# Nanobody substitutions against an ABM domain-containing protein

The target is an ABM domain-containing protein from the Parcubacteria group.

Target sequence: MIHKLAQFTVREGKLDSAESAIRAFVSAVKASEPDTVIYAAFKKPDGYSFVHIMSFRDEEAERRHRLSEHAKLFTSALYPLCVEPPSFVDLALIGSNTDSIV

Starting nanobody, numbered sequentially along the chain: QVQLAETGGGLVQPGGARTLSCAASESISSLYFLGWYRQAPGKPRELVAEISRRGNTKYGDSLKGRFTISRDNAANTVNLQMNNLAPEDTALYYCNAEKYEGMIADDYWGQGTQVTVSS

Folding the sequences together gives this model.
Amino acid sequence: MIHKLAQFTVREGKLDSAESAIRAFVSAVKASEPDTVIYAAFKKPDGYSFVHIMSFRDEEAERRHRLSEHAKLFTSALYPLCVEPPSFVDLALIGSNTDSIV
Amino acid sequence: QVQLAETGGGLVQPGGARTLSCAASESISSLYFLGWYRQAPGKPRELVAEISRRGNTKYGDSLKGRFTISRDNAANTVNLQMNNLAPEDTALYYCNAEKYEGMIADDYWGQGTQVTVSS
Repeated sequence: MIHKLAQFTVREGKLDSAESAIRAFVSAVKASEPDTVIYAAFKKPDGYSFVHIMSFRDEEAERRHRLSEHAKLFTSALYPLCVEPPSFVDLALIGSNTDSIV
Repeated sequence: QVQLAETGGGLVQPGGARTLSCAASESISSLYFLGWYRQAPGKPRELVAEISRRGNTKYGDSLKGRFTISRDNAANTVNLQMNNLAPEDTALYYCNAEKYEGMIADDYWGQGTQVTVSS
């Protein structure tokens, strides 16, 4: 199981476009990526900063996610709207109340 | 961008062995998939071997047990050990790397090294 955290901040005046792109992307992941066990998109209280948490079953699941057409569309739509390129961090699972991400 | 350089090609006798090496311009520990592909004249390029960042390996169907891929993080190389070579193994062998740039994956290719198995 592979766990990642992505963070980014959207530029002023770009929130509607960014959130529309995020919703479309999450829907596409839900529809076409059964091996992406978690993809959860969150907005921070400032209204401009975002956190995405994702869990892939294995390296091939992450590879399929990153090579997908919906990931390319999302990157093209979102990255120009960000203050700087989104950051990605690998996470190690310490514990979970569910077995689905172990 | 990631640059890949293959070495170790050349002329080999049937039944012989050879090790191909691929050097990368950045740390191979940051590359998610590293692999070897080959292309013989008039044939499509085919997977020979691939190794993931976590060390999982995958081989082309026709290569069972004769070829071994490994990574050497200290030398910053990905290597292909080829044993019991036959004329049908004659091909241009390419190193490939897959790197994740932000959200999506990008592919990088070397120029290739020729392996020729003579009669």

Every structure and binding outcome here is a prediction, with no experimental measurement behind it.

## G102W

G102W vs. the starting design: predicted weaker. The binder's G102, in CDR3, makes a backbone hydrogen bond to target R66. Tryptophan keeps that bond and adds contact with target Y79 and P85, so lost contacts don't explain the result. The loop may need glycine's flexibility or small size. The starting design remains the incumbent.

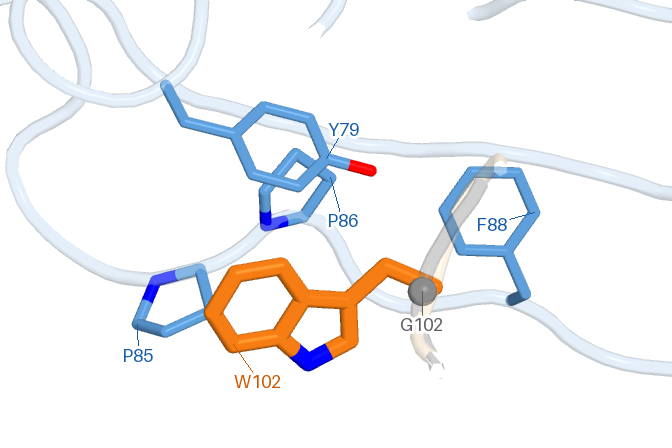
G102W beside target Y79, P85, P86 and F88, with the old side chain in gray, the new one in orange and target residues in blue. Here and below, any dashes link polar atoms that lie close in one sampled model; a bond that most other predictions lack is treated as absent in the text.

## G102L

The calculations indicate that G102L disfavors complex formation. Leucine also preserves the bond to target R66 while reaching target Y79, P85 and F88, and binder M103 picks up target T75. An aromatic and an aliphatic residue both add contact yet fare worse, which suggests that bulk here costs more than it returns. G102 stays.

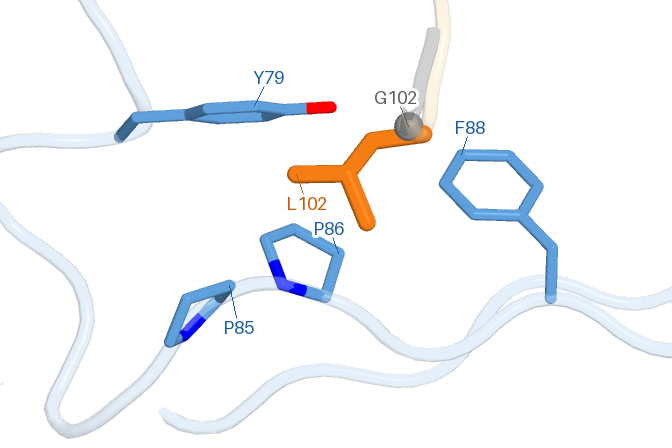
G102L with target Y79, P85, P86 and F88.

## R54K

With R54K, the modelled complex is likely no tighter or looser than the incumbent's. In CDR2, arginine lies against target I2 and E59 and makes a backbone hydrogen bond to E59. Lysine keeps the positive charge and the E59 interactions but lets go of I2, so that contact looks dispensable. The substitution is not adopted.

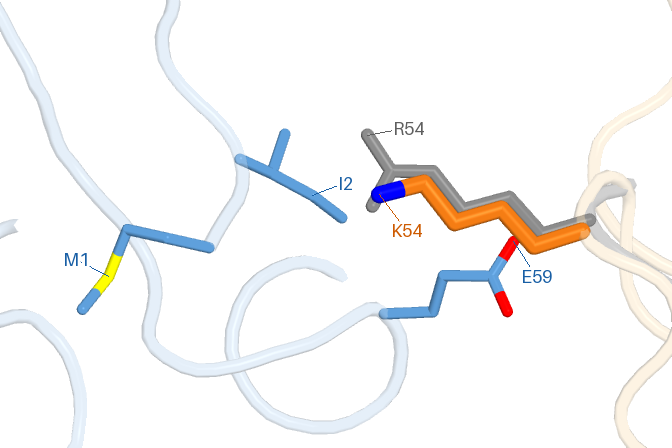
R54K near target M1, I2 and E59.

## S52D

The predicted effect of S52D is that binding gets much weaker. The binder's S52, in CDR2, hydrogen-bonds to target E59, whereas the aspartate variant cannot be placed reliably on the target. A plausible cause is that a hydroxyl donor becomes a carboxylate right beside another negative charge. S52 stays.

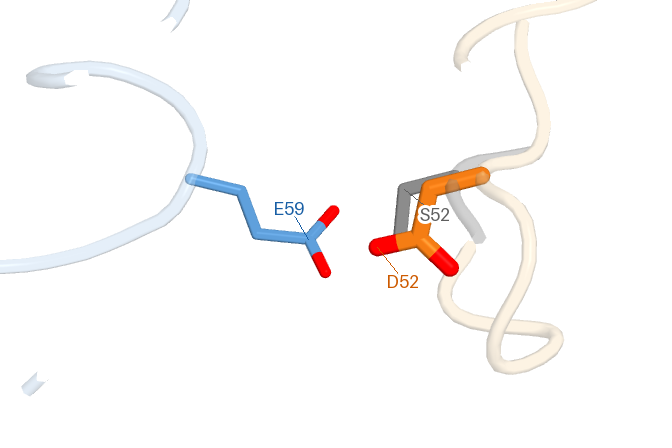
S52D and target E59.

## F33Y and D106V

Relative to the incumbent, F33Y with D106V is predicted to benefit binding. In CDR1, phenylalanine rests against target E59 and R63. Tyrosine keeps the R63 contact and adds hydrogen bonds to target E60 and the backbone of E59. Binder position 106, in CDR3, has no persistent target contact as either residue.

A hydroxyl on the ring suits this charged helical surface, but the substitutions arrive together, so neither can take the credit. Both are carried forward in the new incumbent.

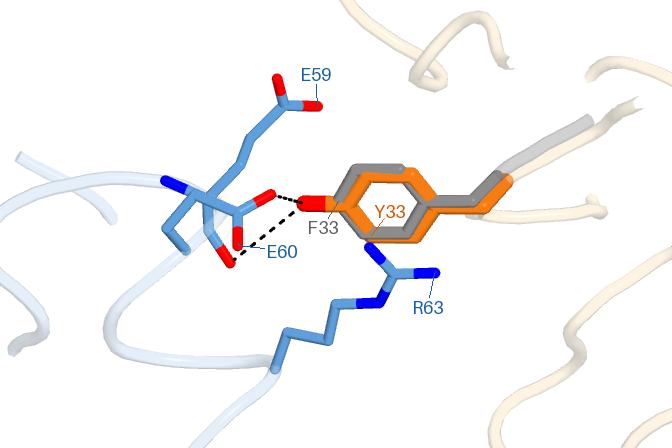
F33Y with target E59, E60 and R63.

## Y32E and Y33L

Y32E with Y33L vs. the incumbent: predicted far weaker. Beforehand, binder Y32 hydrogen-bonds to target K4, and binder Y33 engages target E59, E60 and R63. Afterward there is no dependable binding geometry to inspect. Leucine lacks both ring and hydroxyl, and glutamate brings negative charge toward an acidic region, so either could be responsible. Neither is kept.

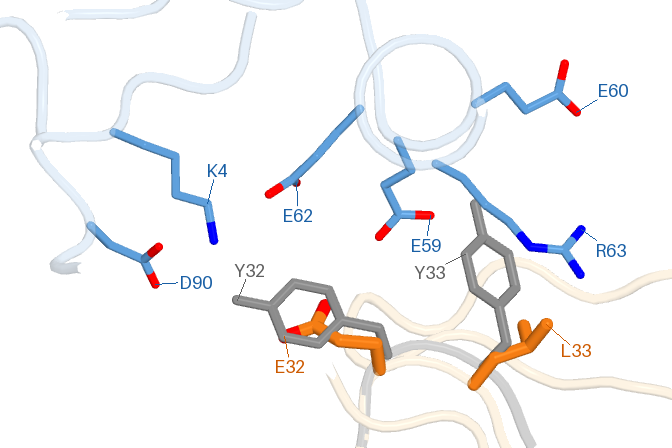
Y32E and Y33L with target K4, E59, E60, E62, R63 and D90.

## E98V

The calculations indicate that E98V disfavors complex formation. The binder's E98, in CDR3, lies along target R63 and forms a salt bridge with it. Valine, short and uncharged, only grazes that arginine. Losing the charge pair is the likely cost, and E98 stays.

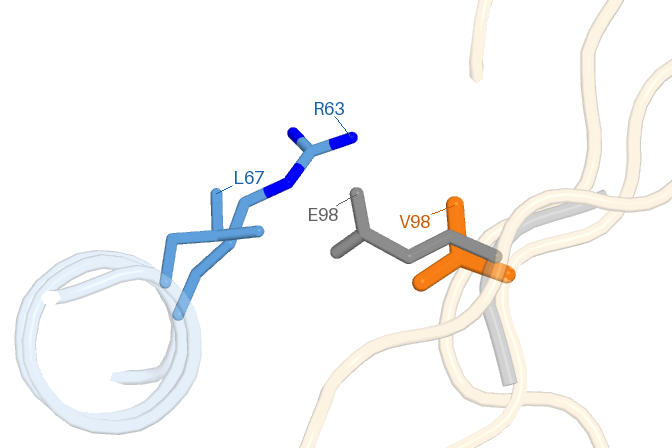
E98V near target R63 and L67.

## R54Y

With R54Y, the modelled complex is likely looser than the incumbent's. Tyrosine still touches target I2 and E59, but the backbone hydrogen bond to E59 disappears. Lysine keeps that bond at no predicted cost, so the bond may matter more than side-chain packing here. The incumbent stands.

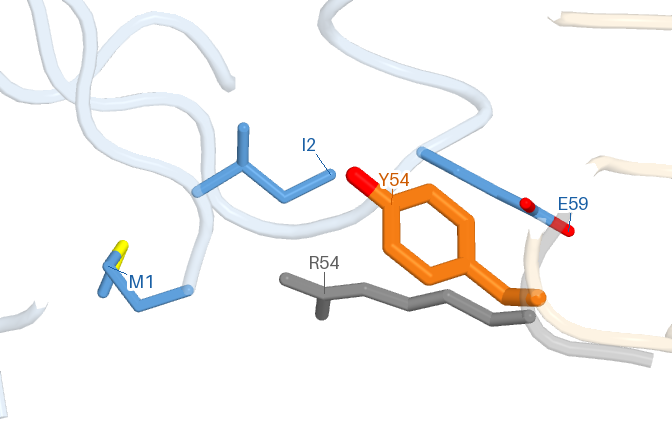
R54Y beside target M1, I2 and E59.

## M103W

The predicted effect of M103W is that binding gets stronger. This CDR3 methionine sits among target F25, A71, F74, T75 and F88, with backbone hydrogen bonds to target R66 and Y79. Tryptophan keeps F25, F74 and F88, extends its packing to target A6, F8, L78, Y79 and P86, and hydrogen-bonds to target Y39.

The indole appears to fill a hydrophobic pocket between the target's helices and strands more completely, while offering an NH to a polar partner. That seems to outweigh losing methionine's backbone bonds and the bond from binder Y33 to the target E59 backbone. Binder A105 also gains contact with target R66. This variant becomes the incumbent.

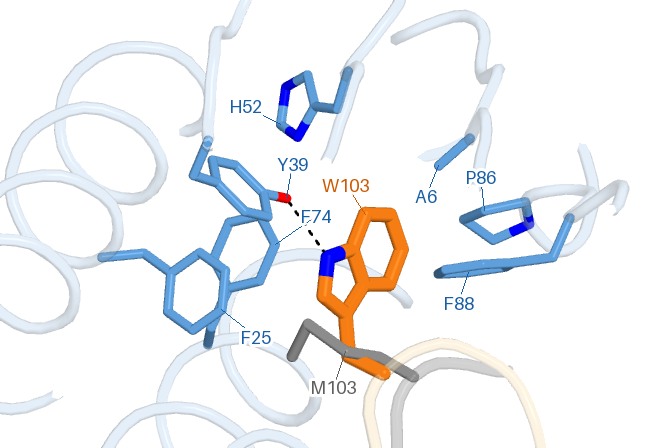
M103W among target A6, F25, Y39, H52, F74, P86 and F88.

## Y100N and I104F

Relative to the incumbent, Y100N with I104F is predicted to be highly detrimental to binding. Binder Y100 leans on target E62 and R66, while asparagine reaches only R66. Binder I104 touches target A71 and K72, while phenylalanine moves to target Y79.

Binder G102 and A105 lose their backbone hydrogen bonds to target R66, suggesting that CDR3 sits differently. A new salt bridge from binder E98 to R66 and new contacts from binder W103 to target H65 and T75 do not compensate. The blame cannot be divided, and both substitutions are dropped.

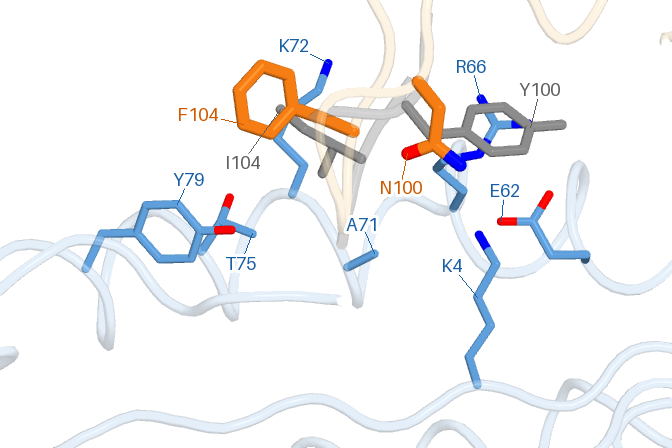
Y100N and I104F with target E62, R66, A71, K72 and Y79 among the residues drawn.

## Y32K and Y33F

Y32K with Y33F vs. the incumbent: predicted weaker. Lysine replaces a hydrogen bond to target K4 with a positive charge close to it. Phenylalanine still meets target R63 but cannot hydrogen-bond to target E60. Either change could hurt, even though binder R53 no longer sits close to the like-charged K4. The incumbent stands.

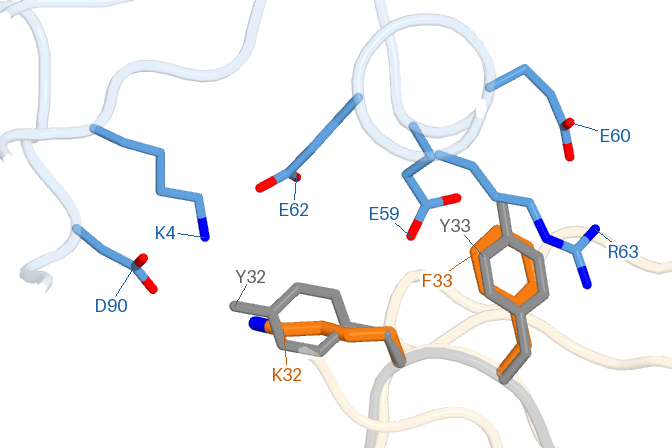
Y32K and Y33F with target K4, E59, E60, E62, R63 and D90.

## S29T

The calculations indicate that S29T is neutral toward complex formation. Neither serine nor threonine makes lasting contact with the target from this CDR1 position, so an extra methyl group presumably has little to act on. S29 stays.

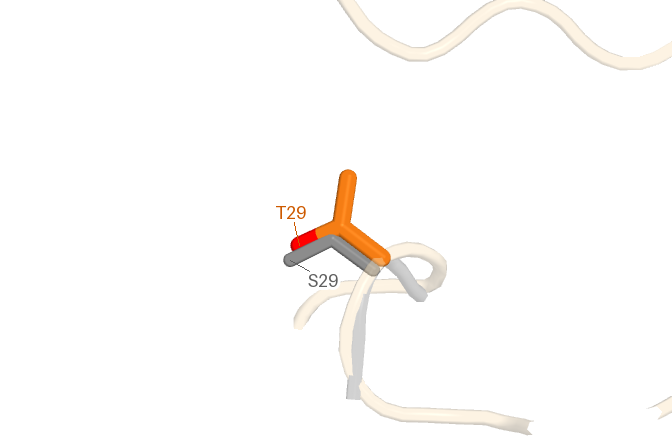
S29T, with no target residue near enough to draw.

## Y33A and A105T

With Y33A and A105T, the modelled complex is likely much looser than the incumbent's. Alanine at 33 gives up target E60 and R63. Threonine at 105 retains the backbone bond to target R66 and the contact with target L67, but no longer nestles against R66.

The changes spread: binder Y32, S52 and R53 lose their polar links to target K4, E59 and D90, respectively. Binder Y32 shifts onto R63, and binder R54 gains a salt bridge to E59. Removing the ring may unsettle CDR1 and CDR2, though A105T could contribute. Neither is kept.

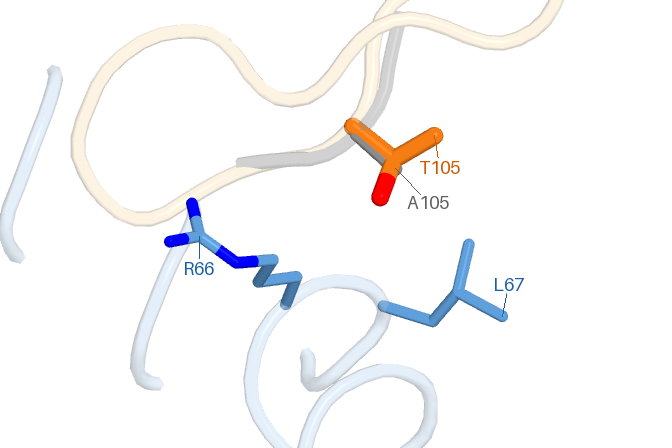
A105T beside target R66 and L67.

## Y33F and N56K

The predicted effect of Y33F with N56K is that binding gets neither stronger nor weaker. Phenylalanine holds on to target R63 and loses the bond to target E60. In CDR2, asparagine's hydrogen bond to target E59 gives way to a glancing lysine contact, while binder R53 gains a backbone bond to E59.

Either the lost bonds are worth little, or the new bond and added positive charge offset them. The incumbent keeps Y33 and N56.

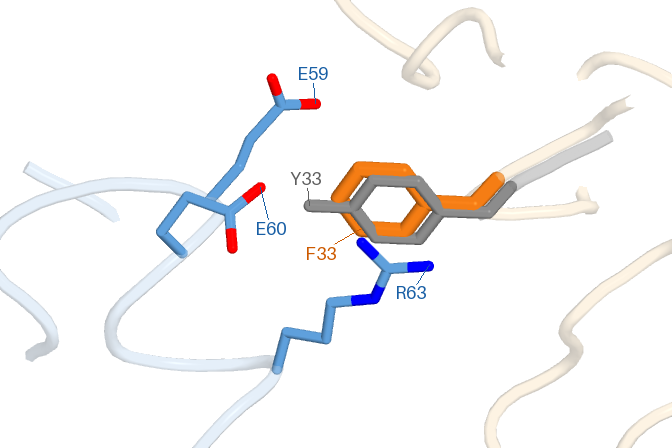
Y33F with target E59, E60 and R63.

## Y33A and Y100F

Relative to the incumbent, Y33A with Y100F is expected to be highly detrimental to binding. Alanine again has no sustained target contact, whereas phenylalanine at 100 keeps target E62 and R66 and adds R63. Binder Y32 leaves target K4 for E59, E60 and R63. Binder E50 loses its salt bridge to R63, and binder S52 its bond to E59.

Y33A is not tested alone, but its presence in both of these large losses points to a need for the ring. The incumbent stands.

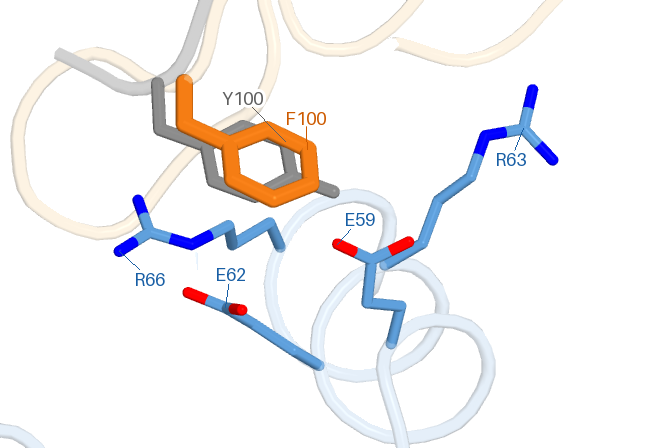
Y100F with target E59, E62, R63 and R66.

## D107S

D107S vs. the incumbent: predicted equivalent. This CDR3 position has no stable target contact before or after, so its negative charge seems to matter little to the interface. D107 stays.

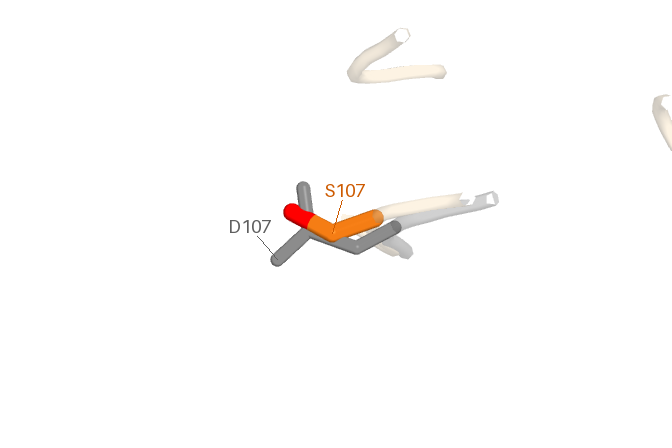
D107S, with no target residue close enough to show.

## E98R

The calculations indicate that E98R strongly disfavors complex formation. Glutamate pairs with target R63, and with arginine in its place the binder finds no convincing docked position. Repulsion between the arginines is a reasonable inference, and it fits E98V: removing the negative charge hurts, and reversing it hurts more. E98 stays.

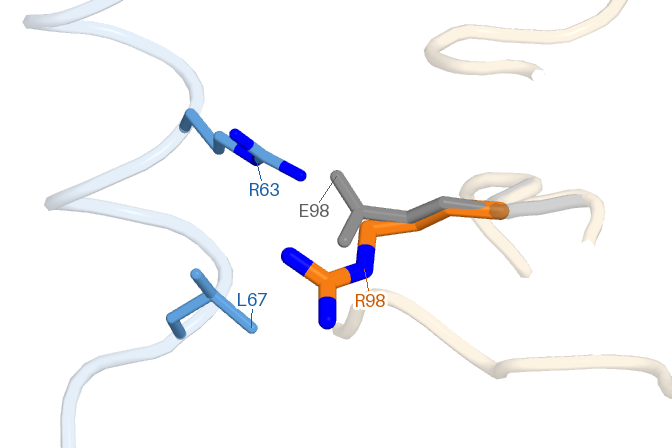
E98R laid onto the earlier design's pose, with target R63 and L67.

## S52A and R53Y

With S52A and R53Y, the modelled complex is likely looser than the incumbent's. Alanine only brushes target E59, where serine makes a hydrogen bond. Tyrosine rests on E59, removing arginine's unfavorable proximity to target K4 but also its salt bridge to target D90.

Binder R54 trades its backbone bond to E59 for a salt bridge, and binder N56 and Y33 lose their hydrogen bonds to target E59 and E60, respectively. The polar network appears to fray, through either substitution or both. Neither is kept.

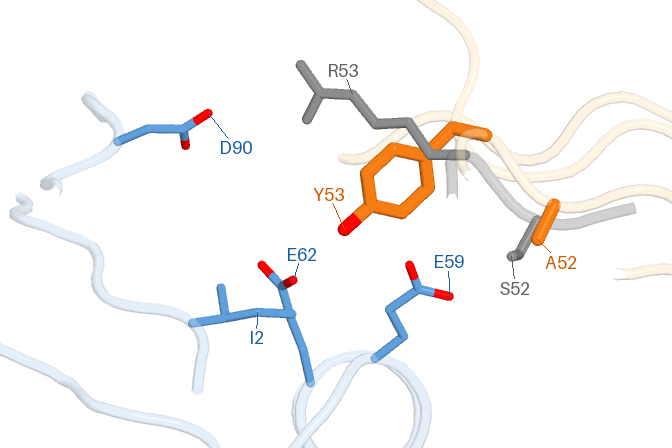
S52A and R53Y with target I2, E59, E62 and D90.

## Y32N and R54G

The predicted effect of Y32N with R54G is that binding gets stronger. Asparagine gives up tyrosine's hydrogen bond to target K4 and makes no lasting contact of its own. Glycine sheds the packing against target I2 and E59 but preserves the backbone bond to E59, in line with what R54K and R54Y suggest.

The contacts don't explain the gain, and neither substitution is isolated. Both are carried forward.

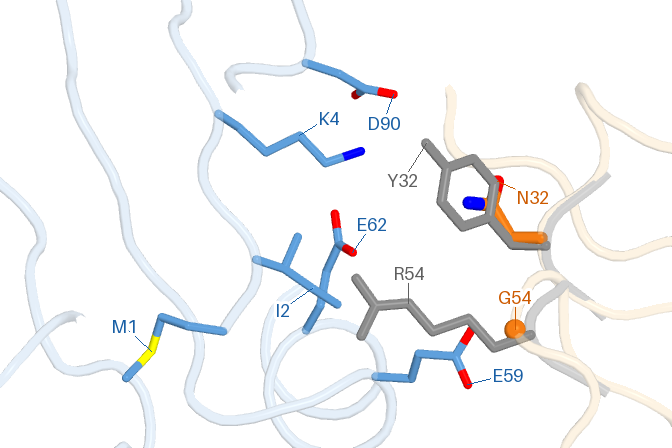
Y32N and R54G with target M1, I2, K4, E59, E62 and D90.

## The resulting design

The best design overall carries Y32N, F33Y, R54G, M103W and D106V. It is predicted to bind far better than the starting nanobody, and its interface is modelled with confidence.

Final sequence: QVQLAETGGGLVQPGGARTLSCAASESISSLNYLGWYRQAPGKPRELVAEISRGGNTKYGDSLKGRFTISRDNAANTVNLQMNNLAPEDTALYYCNAEKYEGWIAVDYWGQGTQVTVSS

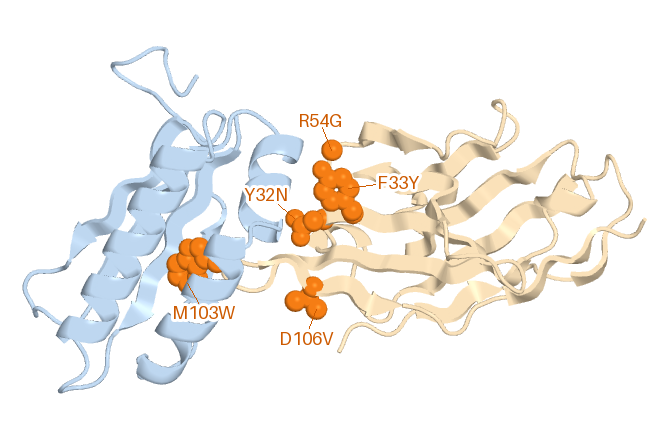
The whole final complex, with the target in pale blue, the binder in pale orange and side chains that differ from the start as orange spheres.

## What this target wants from a binder

The predictions favor tryptophan at binder position 103, the only gain traced to a single substitution. It occupies the target's hydrophobic pocket around F25, F74 and F88 and hydrogen-bonds to target Y39. Around it, the favored CDR3 keeps G102 and A105 making backbone bonds to target R66, with Y100 and I104 against the neighboring helical surface.

At target R63, the predictions favor an acidic residue at binder 98 and an aromatic ring at binder 33, alongside the salt bridge from binder E50. Tyrosine at 33 also reaches target E60, though the value of its hydroxyl is unresolved. Target E59 is best served by hydrogen bonds from binder S52 and N56 and a backbone bond at 54, where glycine suffices in the company of N32. Binder R53 supplies a positive partner for target D90.

The predictions argue against bulk at binder 102, valine or arginine at 98, aspartate at 52 and tyrosine at 54. On the less certain evidence of paired substitutions, they also discourage a nonaromatic residue at 33, a charge at 32, Y100N with I104F, and S52A with R53Y. The small changes tried at binder 29 and 107, away from the contact surface, make no appreciable predicted difference.